# Mutating a minibinder against a Streptomyces SET domain-containing protein

The target is a SET domain-containing protein from Streptomyces.

Target sequence: MRHESHVQETSFHAGGKGYNALRALKVGEVVSPLTGRIRVGAPTVYSVQVSRDEHLDPENLHFLNHSCVPNTFLDTEASHVIAIRPIAEGEPLSFFYPSTEWEMGNPFPCACGATACLGTITGASALPAVVLEGYALNAHIRELLAERDATGALVRD

Starting minibinder: QKYKIVILTAYVKDGNELKIYSKSLILPADDKNDEKYFEEFLEEVKELISEDAEILKATLKVVNRR

The two are predicted to dock like this:
């Protein structure tokens, strides 16, 4: 299956980067494929965690930014980014970083500006289940949450 | 002490929103009812969404643990 990319790279005065929608996008539409090399090891600044132990070192979408009220979902199993609401032409694109990242090597203060902003962006491992319930999460995050939250129930003879 | 984690996911277009529902189950590794749990999960999702909503995709993923 082939998907076109509908993103335009942007730059800010201070050297920050991001992506805007190249055209209007409908709910459920693929915004862009995500490609890269999968490796075992620790996360880096640009990597995307794709399973419990693996990260994708991306060939594209390096600058897809975080938002606590995102307009996309990065689907690591399907290897693409999809619109989770209607997106206007030129609208800045974002996804929720804890939806892919269990632990982040470089937590950072969030600049998304949303009223519901989480403040400091970490991996999902540092967030309570009640916070995460409001977000779509990739399967590996769901796996790790199940183990974290059911620790007593996981110990069986 | 073998177990598995069964991850059930549904992608639903409901109005102007893509909603992604998921459920994780921790089960004995030899439990043979994964498809039953998946069917039950999809029925639960259908109770939560509008009649006009469309399930675009649903997946069942099994992760075996020790």
């Amino acid at each position: 299956m082939r998907h076109e990319s509908h993103v335009q790279e942007t730059s800010f005065h201070a050297g920050g980067k991001g992506y805007n929608a190249l055209r209007a996008l409908k709910v459920g539409e693929v915004v862009s494929p995500l490609t890269g090399r999968i490796r075992v090891g620790a996360p880096t600044v640009y990597s995307v965690q794709v399973s419990r132990d693996e990260h994708l070192d991306p060939e594209n979408l390096h600058f897809l930014n975080h938002s606590c009220v995102p307009n996309t979902f990065l689907d690591t199993e399907a290897s693409h980014v999809i619109a989770i609401r209607p997106i206007a032409e030129g609208e800045p694109l974002s996804f929720f970083y804890p939806s892919t990242e269990w632990e982040m090597g470089n937590p950072f203060p969030c600049a998304c500006g949303a009223t519901a902003c989480l403040g400091t962006i970490t991996g999902a491992s540092a967030l309570p289940a009640v916070v995460l319930e409001g977000y779509a999460l990739n399967a590996h995050i769901r796996e790790l949450l199940a183990e974290r939250d059911a620790t007593g129930a996981l110990v069986r003879d | 002490q073998k177990y598995k984690i069964v991850i059930l996911t549904a992608y639903v277009k409901d109005g102007n929103e893509l909603k992604i529902y998921s459920k994780s189950l921790i089960l004995p590794a030899d439990d043979k009812n994964d498809e039953k749990y998946f069917e039950e999960f999809l029925e639960e999702v259908k109770e939560l969404i509008s009649e006009d909503a469309e399930i675009l995709k649903a997946t069942l993923k099994v992760v075996n643990r020790r």

Every structure and binding outcome here is a computer prediction rather than a measurement.

1. We begin with p.Ile7Val and p.Glu17Leu, and this candidate is expected to be a stronger binder than the starting design. On the binder's first strand, Val7 keeps isoleucine's contacts with the target's Ala139, Arg142 and Glu143. On the second, Leu17 grazes the target's Val27 and Ile84, as glutamate did, and now Arg85 too. Elsewhere, binder Tyr11 and Ser24 gain packing against target Asp75 and Arg142, respectively. We cannot credit either mutation alone, and both enter the template, our best design so far.

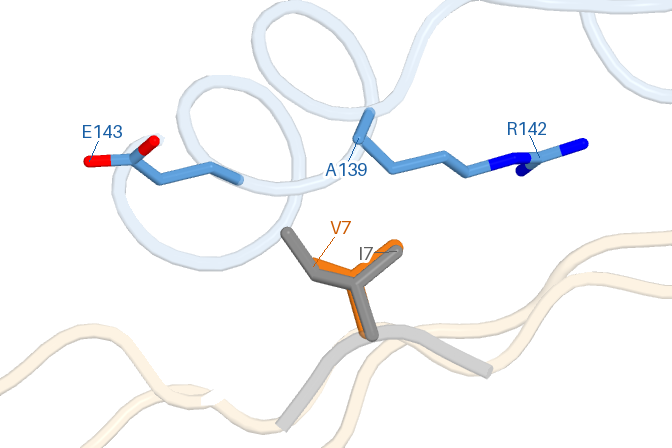
Mutation p.Ile7Val beside target Ala139, Arg142 and Glu143, with the old side chain gray, the new one orange and target residues blue. In every panel, a dashed line is a polar contact in that particular model; the description keeps to bonds found in a majority of the models.

2. With p.Lys13Leu, we again expect a stronger binder. Both side chains reach from the first strand to the target's Val27, but leucine probably makes the better partner for that nonpolar residue. Binder Tyr11 loses its added packing on target Asp75, and Leu13 joins the template.

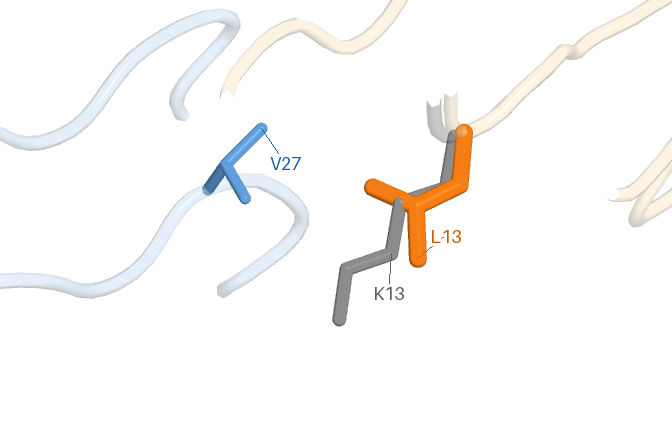
Mutation p.Lys13Leu beside target Val27.

3. The p.Ile5Val candidate is expected to be a weaker binder than the template. Valine on the first strand still lies against the target's Glu143 and Glu147, so the partners alone don't explain the loss. Perhaps, being one carbon smaller, it covers their nonpolar stems less fully. We keep Ile5.

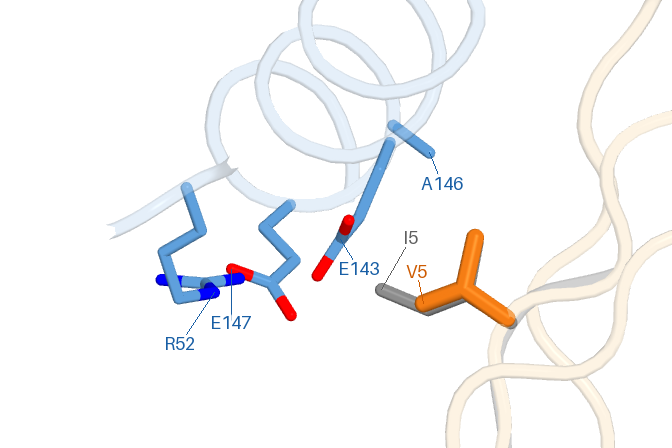
Mutation p.Ile5Val among target Arg52, Glu143, Ala146 and Glu147.

4. Next comes p.Arg65Leu, expected to be a much weaker binder. In the binder's tail, Arg65 forms a salt bridge with the target's Glu147 and rests against its Arg52 despite their like charges. Leucine yields no reliable pose, plausibly because losing the bridge costs more than relieving the repulsion gains. Arg65 stays.

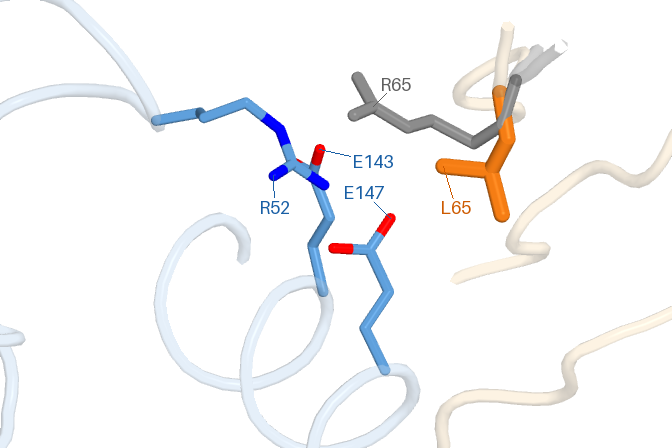
Mutation p.Arg65Leu, overlaid on the template's pose, near target Arg52, Glu143 and Glu147.

5. Combining p.Gln1Asp, p.Leu18Val and p.Lys23Arg gives what should be a far weaker binder, with no dependable placement. In the template, Gln1 has no consistent partner and Lys23 only brushes target Arg142. Leu18, on the second strand, nestles against target Ile82 and Ile84 and shares a backbone hydrogen bond with the latter. Shortening it is the likeliest cause, though not an isolated one. The template stands.

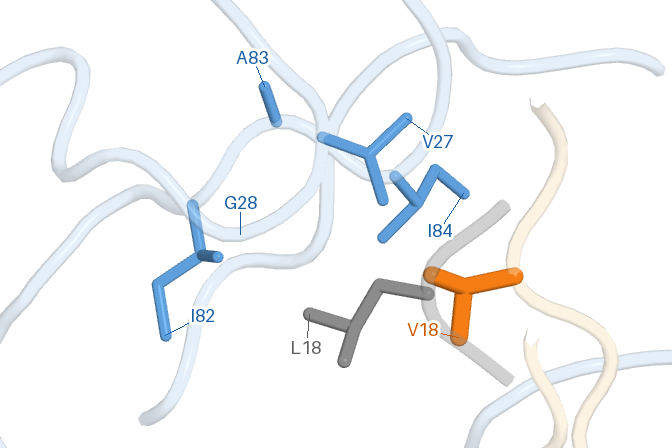
Mutation p.Leu18Val among target Val27, Gly28, Ile82, Ala83 and Ile84.

6. A weaker binder is expected from p.Ile26Val with p.Lys61Tyr. Val26, on the second strand, preserves the contact with target Ala146. On the third, Tyr61 gives up lysine's salt bridge to target Glu77, instead lying against Ala139 and Glu143 and hydrogen bonding to the latter. Binder Leu17 and Ser24 also lose their packing on target Arg85 and Arg142. The new contacts may not repay these losses, and we set the pair aside.

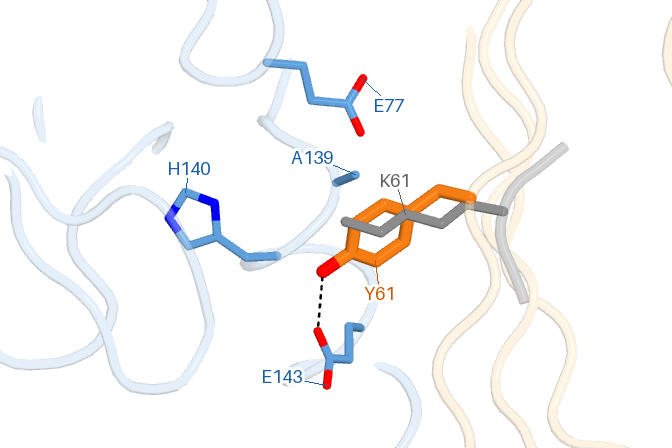
Mutation p.Lys61Tyr near target Glu77, Ala139, His140 and Glu143.

7. Together, p.Ser24Gly, p.Ile26Val and p.Lys57Arg are expected to make a stronger binder. Ser24 leaned on the target's Arg142 and hydrogen bonded to its backbone, whereas glycine merely skims Arg142 and Ala146. Val26 now meets target Ala150 as well as Ala146. Arg57 brushes target Asp75, where lysine had no lasting contact, and binder Leu17 slips off target Arg85. Smaller side chains may let the second strand settle against the target's helix, but we cannot separate the three effects. All three enter the template.

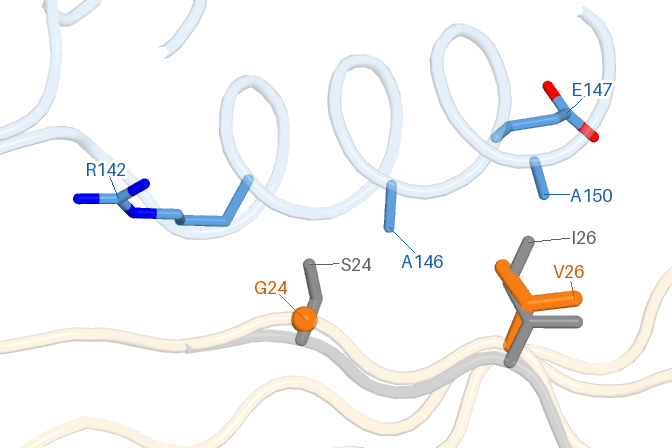
Mutations p.Ile26Val and p.Ser24Gly facing target Arg142, Ala146, Glu147 and Ala150.

8. For p.Ile5Gln, the expectation is a much weaker binder. Isoleucine's packing on target Glu143 and Glu147 gives way to an uncertain pose. Although those partners are charged, the position seems to need nonpolar bulk against their stems, which a flexible amide supplies poorly. Ile5 remains.

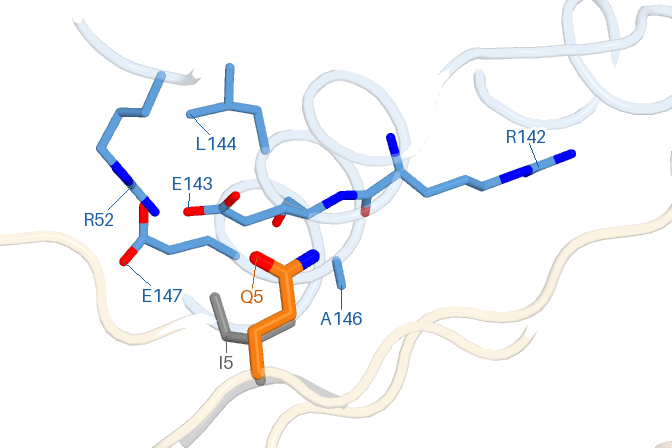
Mutation p.Ile5Gln, overlaid on the template's pose, near target Arg52, Glu143, Ala146 and Glu147.

9. The candidate carrying p.Ser22Ala, p.Lys61Phe and p.Arg65Lys is expected to be a far weaker binder, and cannot be placed with confidence. Alanine cannot make Ser22's hydrogen bond to target Arg142, nor phenylalanine Lys61's bridge to target Glu77. Lys65 keeps the charge but may not match arginine's reach to target Glu147. Any of these could matter, and we adopt none.

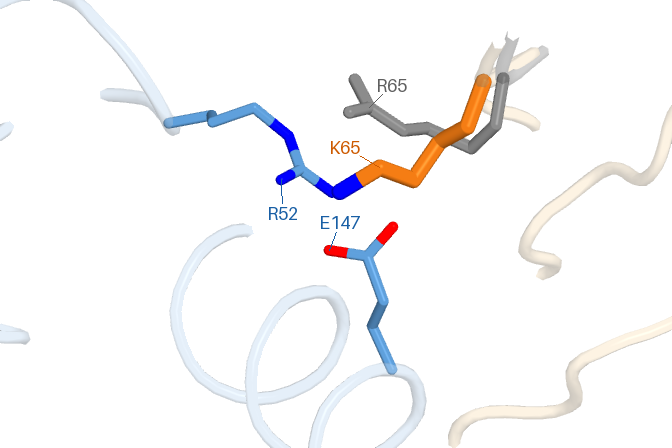
Mutation p.Arg65Lys, overlaid on the template's pose, near target Arg52 and Glu147.

10. On its own, p.Leu18Gln is predicted to give a much weaker binder, with no convincing pose. Glutamine could in principle keep the backbone hydrogen bond to target Ile84, so the likely problem is a polar side chain against the target's nonpolar Ile82 and Ile84. We retain Leu18.

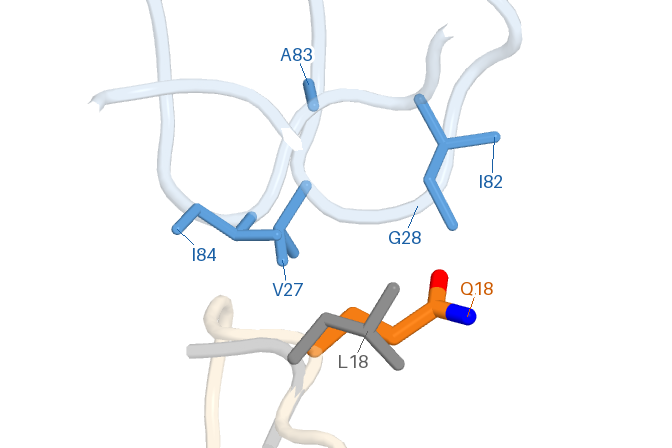
Mutation p.Leu18Gln, overlaid on the template's pose, near target Val27, Ile82 and Ile84.

11. We expect a far weaker binder from p.Tyr3Asn, p.Val26Phe and p.Lys61Pro, and no trustworthy complex emerges. Asparagine may be too short to copy Tyr3's hydrogen bond and packing with target Glu147. Phenylalanine may crowd target Ala146 and Ala150, where valine fits. Proline removes the bridge to target Glu77 and tends to disrupt strands. With several possible causes, we leave all three out.

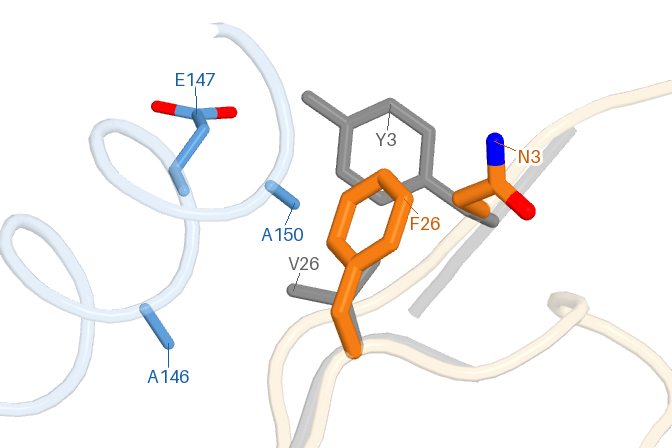
Mutations p.Val26Phe and p.Tyr3Asn, overlaid on the template's pose, near target Ala146, Glu147 and Ala150.

12. Now take p.Ile5His, expected to be a much weaker binder. Isoleucine's seat on target Glu143 and Glu147 is replaced by no clear binding mode. A flat, polar ring presumably fits poorly here. Alongside valine and glutamine, this suggests that both size and nonpolar character matter, so Ile5 stays.

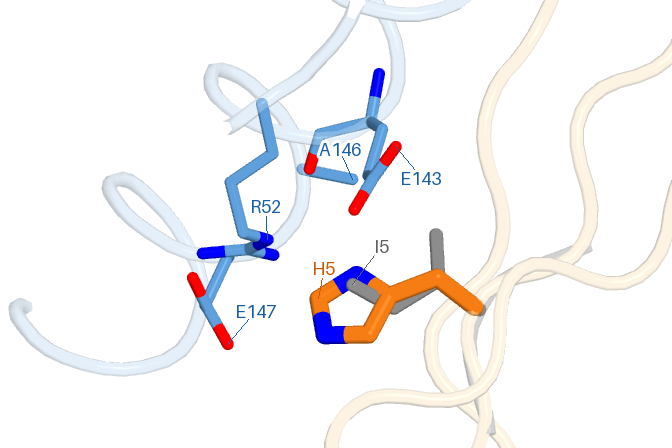
Mutation p.Ile5His, overlaid on the template's pose, near target Arg52, Glu143, Ala146 and Glu147.

13. With p.Tyr3Phe, p.Tyr11Ile and p.Lys61Gln, a far weaker binder is predicted, and its pose is unresolved. The first strand loses the two hydroxyls that hydrogen bond to target Glu147 and Asp75, while position 61 loses the charge that pairs with target Glu77. Their combined removal may be the cause. The template is unchanged.

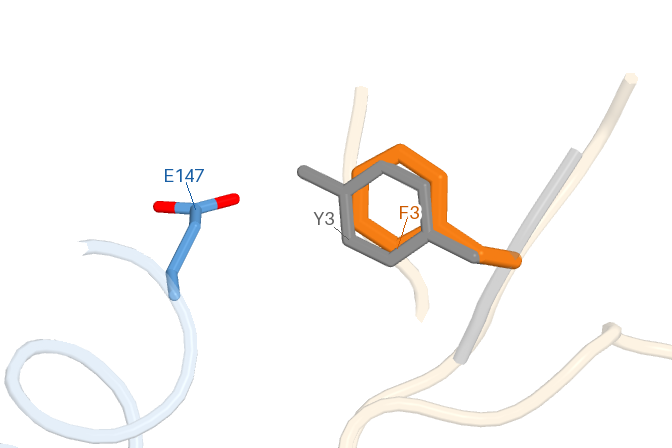
Mutation p.Tyr3Phe, overlaid on the template's pose, near target Glu147.

14. The single mutation p.Ser22Glu is expected to produce a much weaker binder. Ser22, on the second strand, hydrogen bonds to the target's Arg142. Glutamate might seem a natural partner for arginine, yet no credible pose results. There may be room only for a short side chain, and we keep serine.

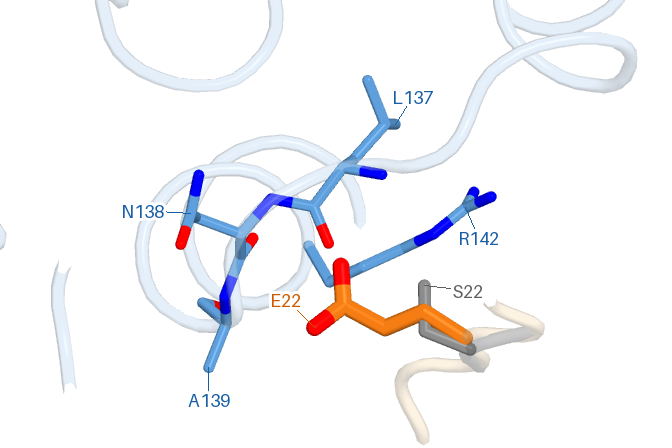
Mutation p.Ser22Glu, overlaid on the template's pose, near target Leu137, Asn138, Ala139 and Arg142.

15. The p.Val63Asn candidate is expected to be about as strong a binder as the template. Asparagine rests on the target's Glu143 just as valine does, suggesting that this third-strand position tolerates some polarity. Without a gain, Val63 stays.

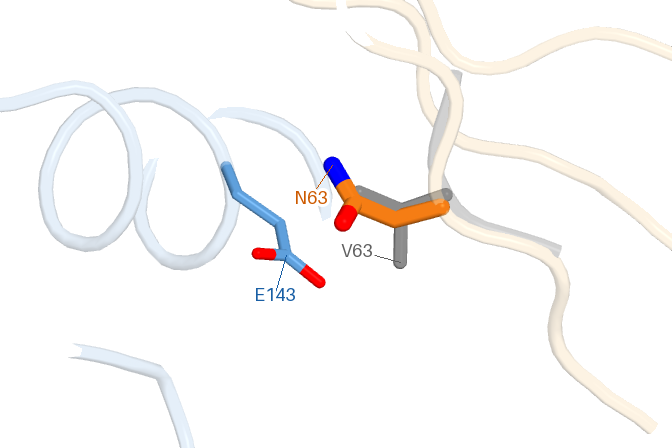
Mutation p.Val63Asn beside target Glu143.

16. Pairing p.Ser22Trp with p.Lys61His should give a far weaker binder, and the placement is unreliable. Tryptophan puts a large ring where serine bonds to target Arg142, and mostly neutral histidine is a poor substitute in the bridge to target Glu77. Crowding at position 22 would fit the glutamate result, but either mutation could contribute. Neither is kept.

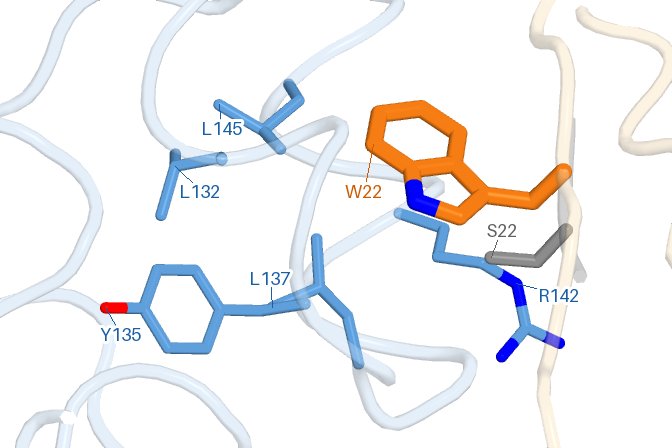
Mutation p.Ser22Trp among target Leu132, Tyr135, Leu137, Arg142 and Leu145.

17. A much weaker binder is expected with p.Val7Trp, p.Leu25Phe and p.Arg65Met, which leave the pose in doubt. Tryptophan may overfill valine's place against target Ala139, Arg142 and Glu143, while Leu25 has only a glancing contact with target Ala146 to lose. Methionine, like leucine earlier, cannot bridge to target Glu147, which might alone be enough. We keep the template.

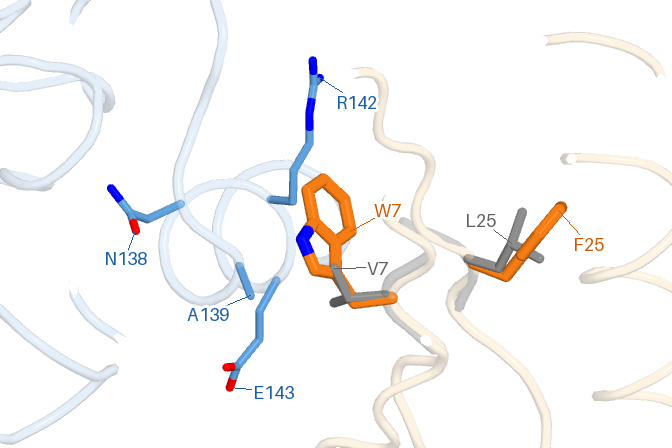
Mutations p.Val7Trp and p.Leu25Phe, overlaid on the template's pose, with target Asn138, Ala139, Arg142 and Glu143.

18. By itself, p.Lys61Gln is expected to be a weaker binder. Glutamine still reaches the target's Glu77, but a hydrogen bond replaces the salt bridge, so the charge appears to matter. The loss is milder than in candidate 13, suggesting that one or both tyrosine mutations contributed there. Lys61 stays.

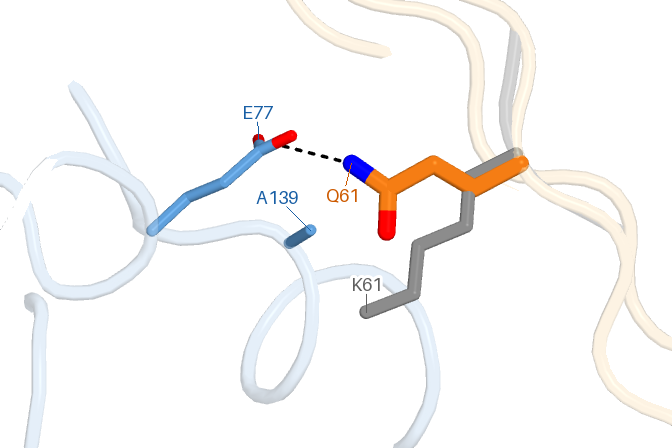
Mutation p.Lys61Gln near target Glu77 and Ala139.

The best design is therefore candidate 7, carrying p.Ile7Val, p.Lys13Leu, p.Glu17Leu, p.Ser24Gly, p.Ile26Val and p.Lys57Arg. Its interface is confidently modelled, and it is expected to be a much stronger binder than the starting design.

Final minibinder: QKYKIVVLTAYVLDGNLLKIYSKGLVLPADDKNDEKYFEEFLEEVKELISEDAEILRATLKVVNRR

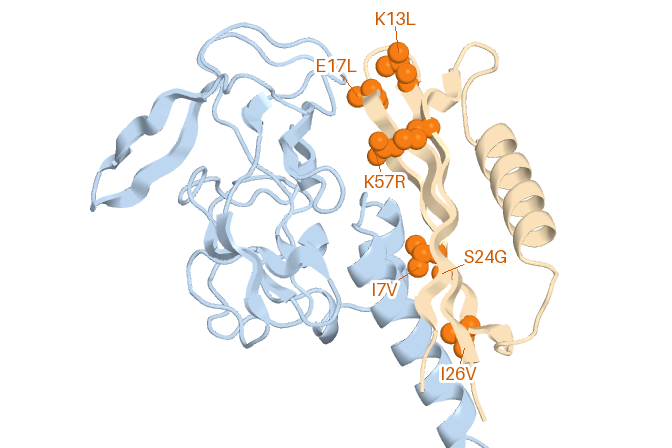
The final complex, with the target pale blue, the binder pale orange and side chains that differ from the start as orange spheres.

So what does this target want? The predictions favor compact nonpolar side chains along its helix from Ala139 to Ala150: isoleucine at binder position 5, with valines at 7 and 26, although those two were never tested alone. They favor binder Leu13 against target Val27, and Leu18 against target Ile82 and Ile84. Binder Asn16 on target Pro86 and Ile20 on target Phe73 and Ala136 extend the interface but were never varied.

Around this packing, the predictions favor binder Lys61 and Arg65 opposite target Glu77 and Glu147, and a small Ser22 bonding to target Arg142. Binder Tyr3 and Tyr11 seem worth keeping for their hydrogen bonds to target Glu147 and Asp75, while position 63 accepts valine or asparagine. They argue against polar residues at binder positions 5 and 18, shrinking position 5, enlarging position 22, and removing the positive charge at 61 or 65.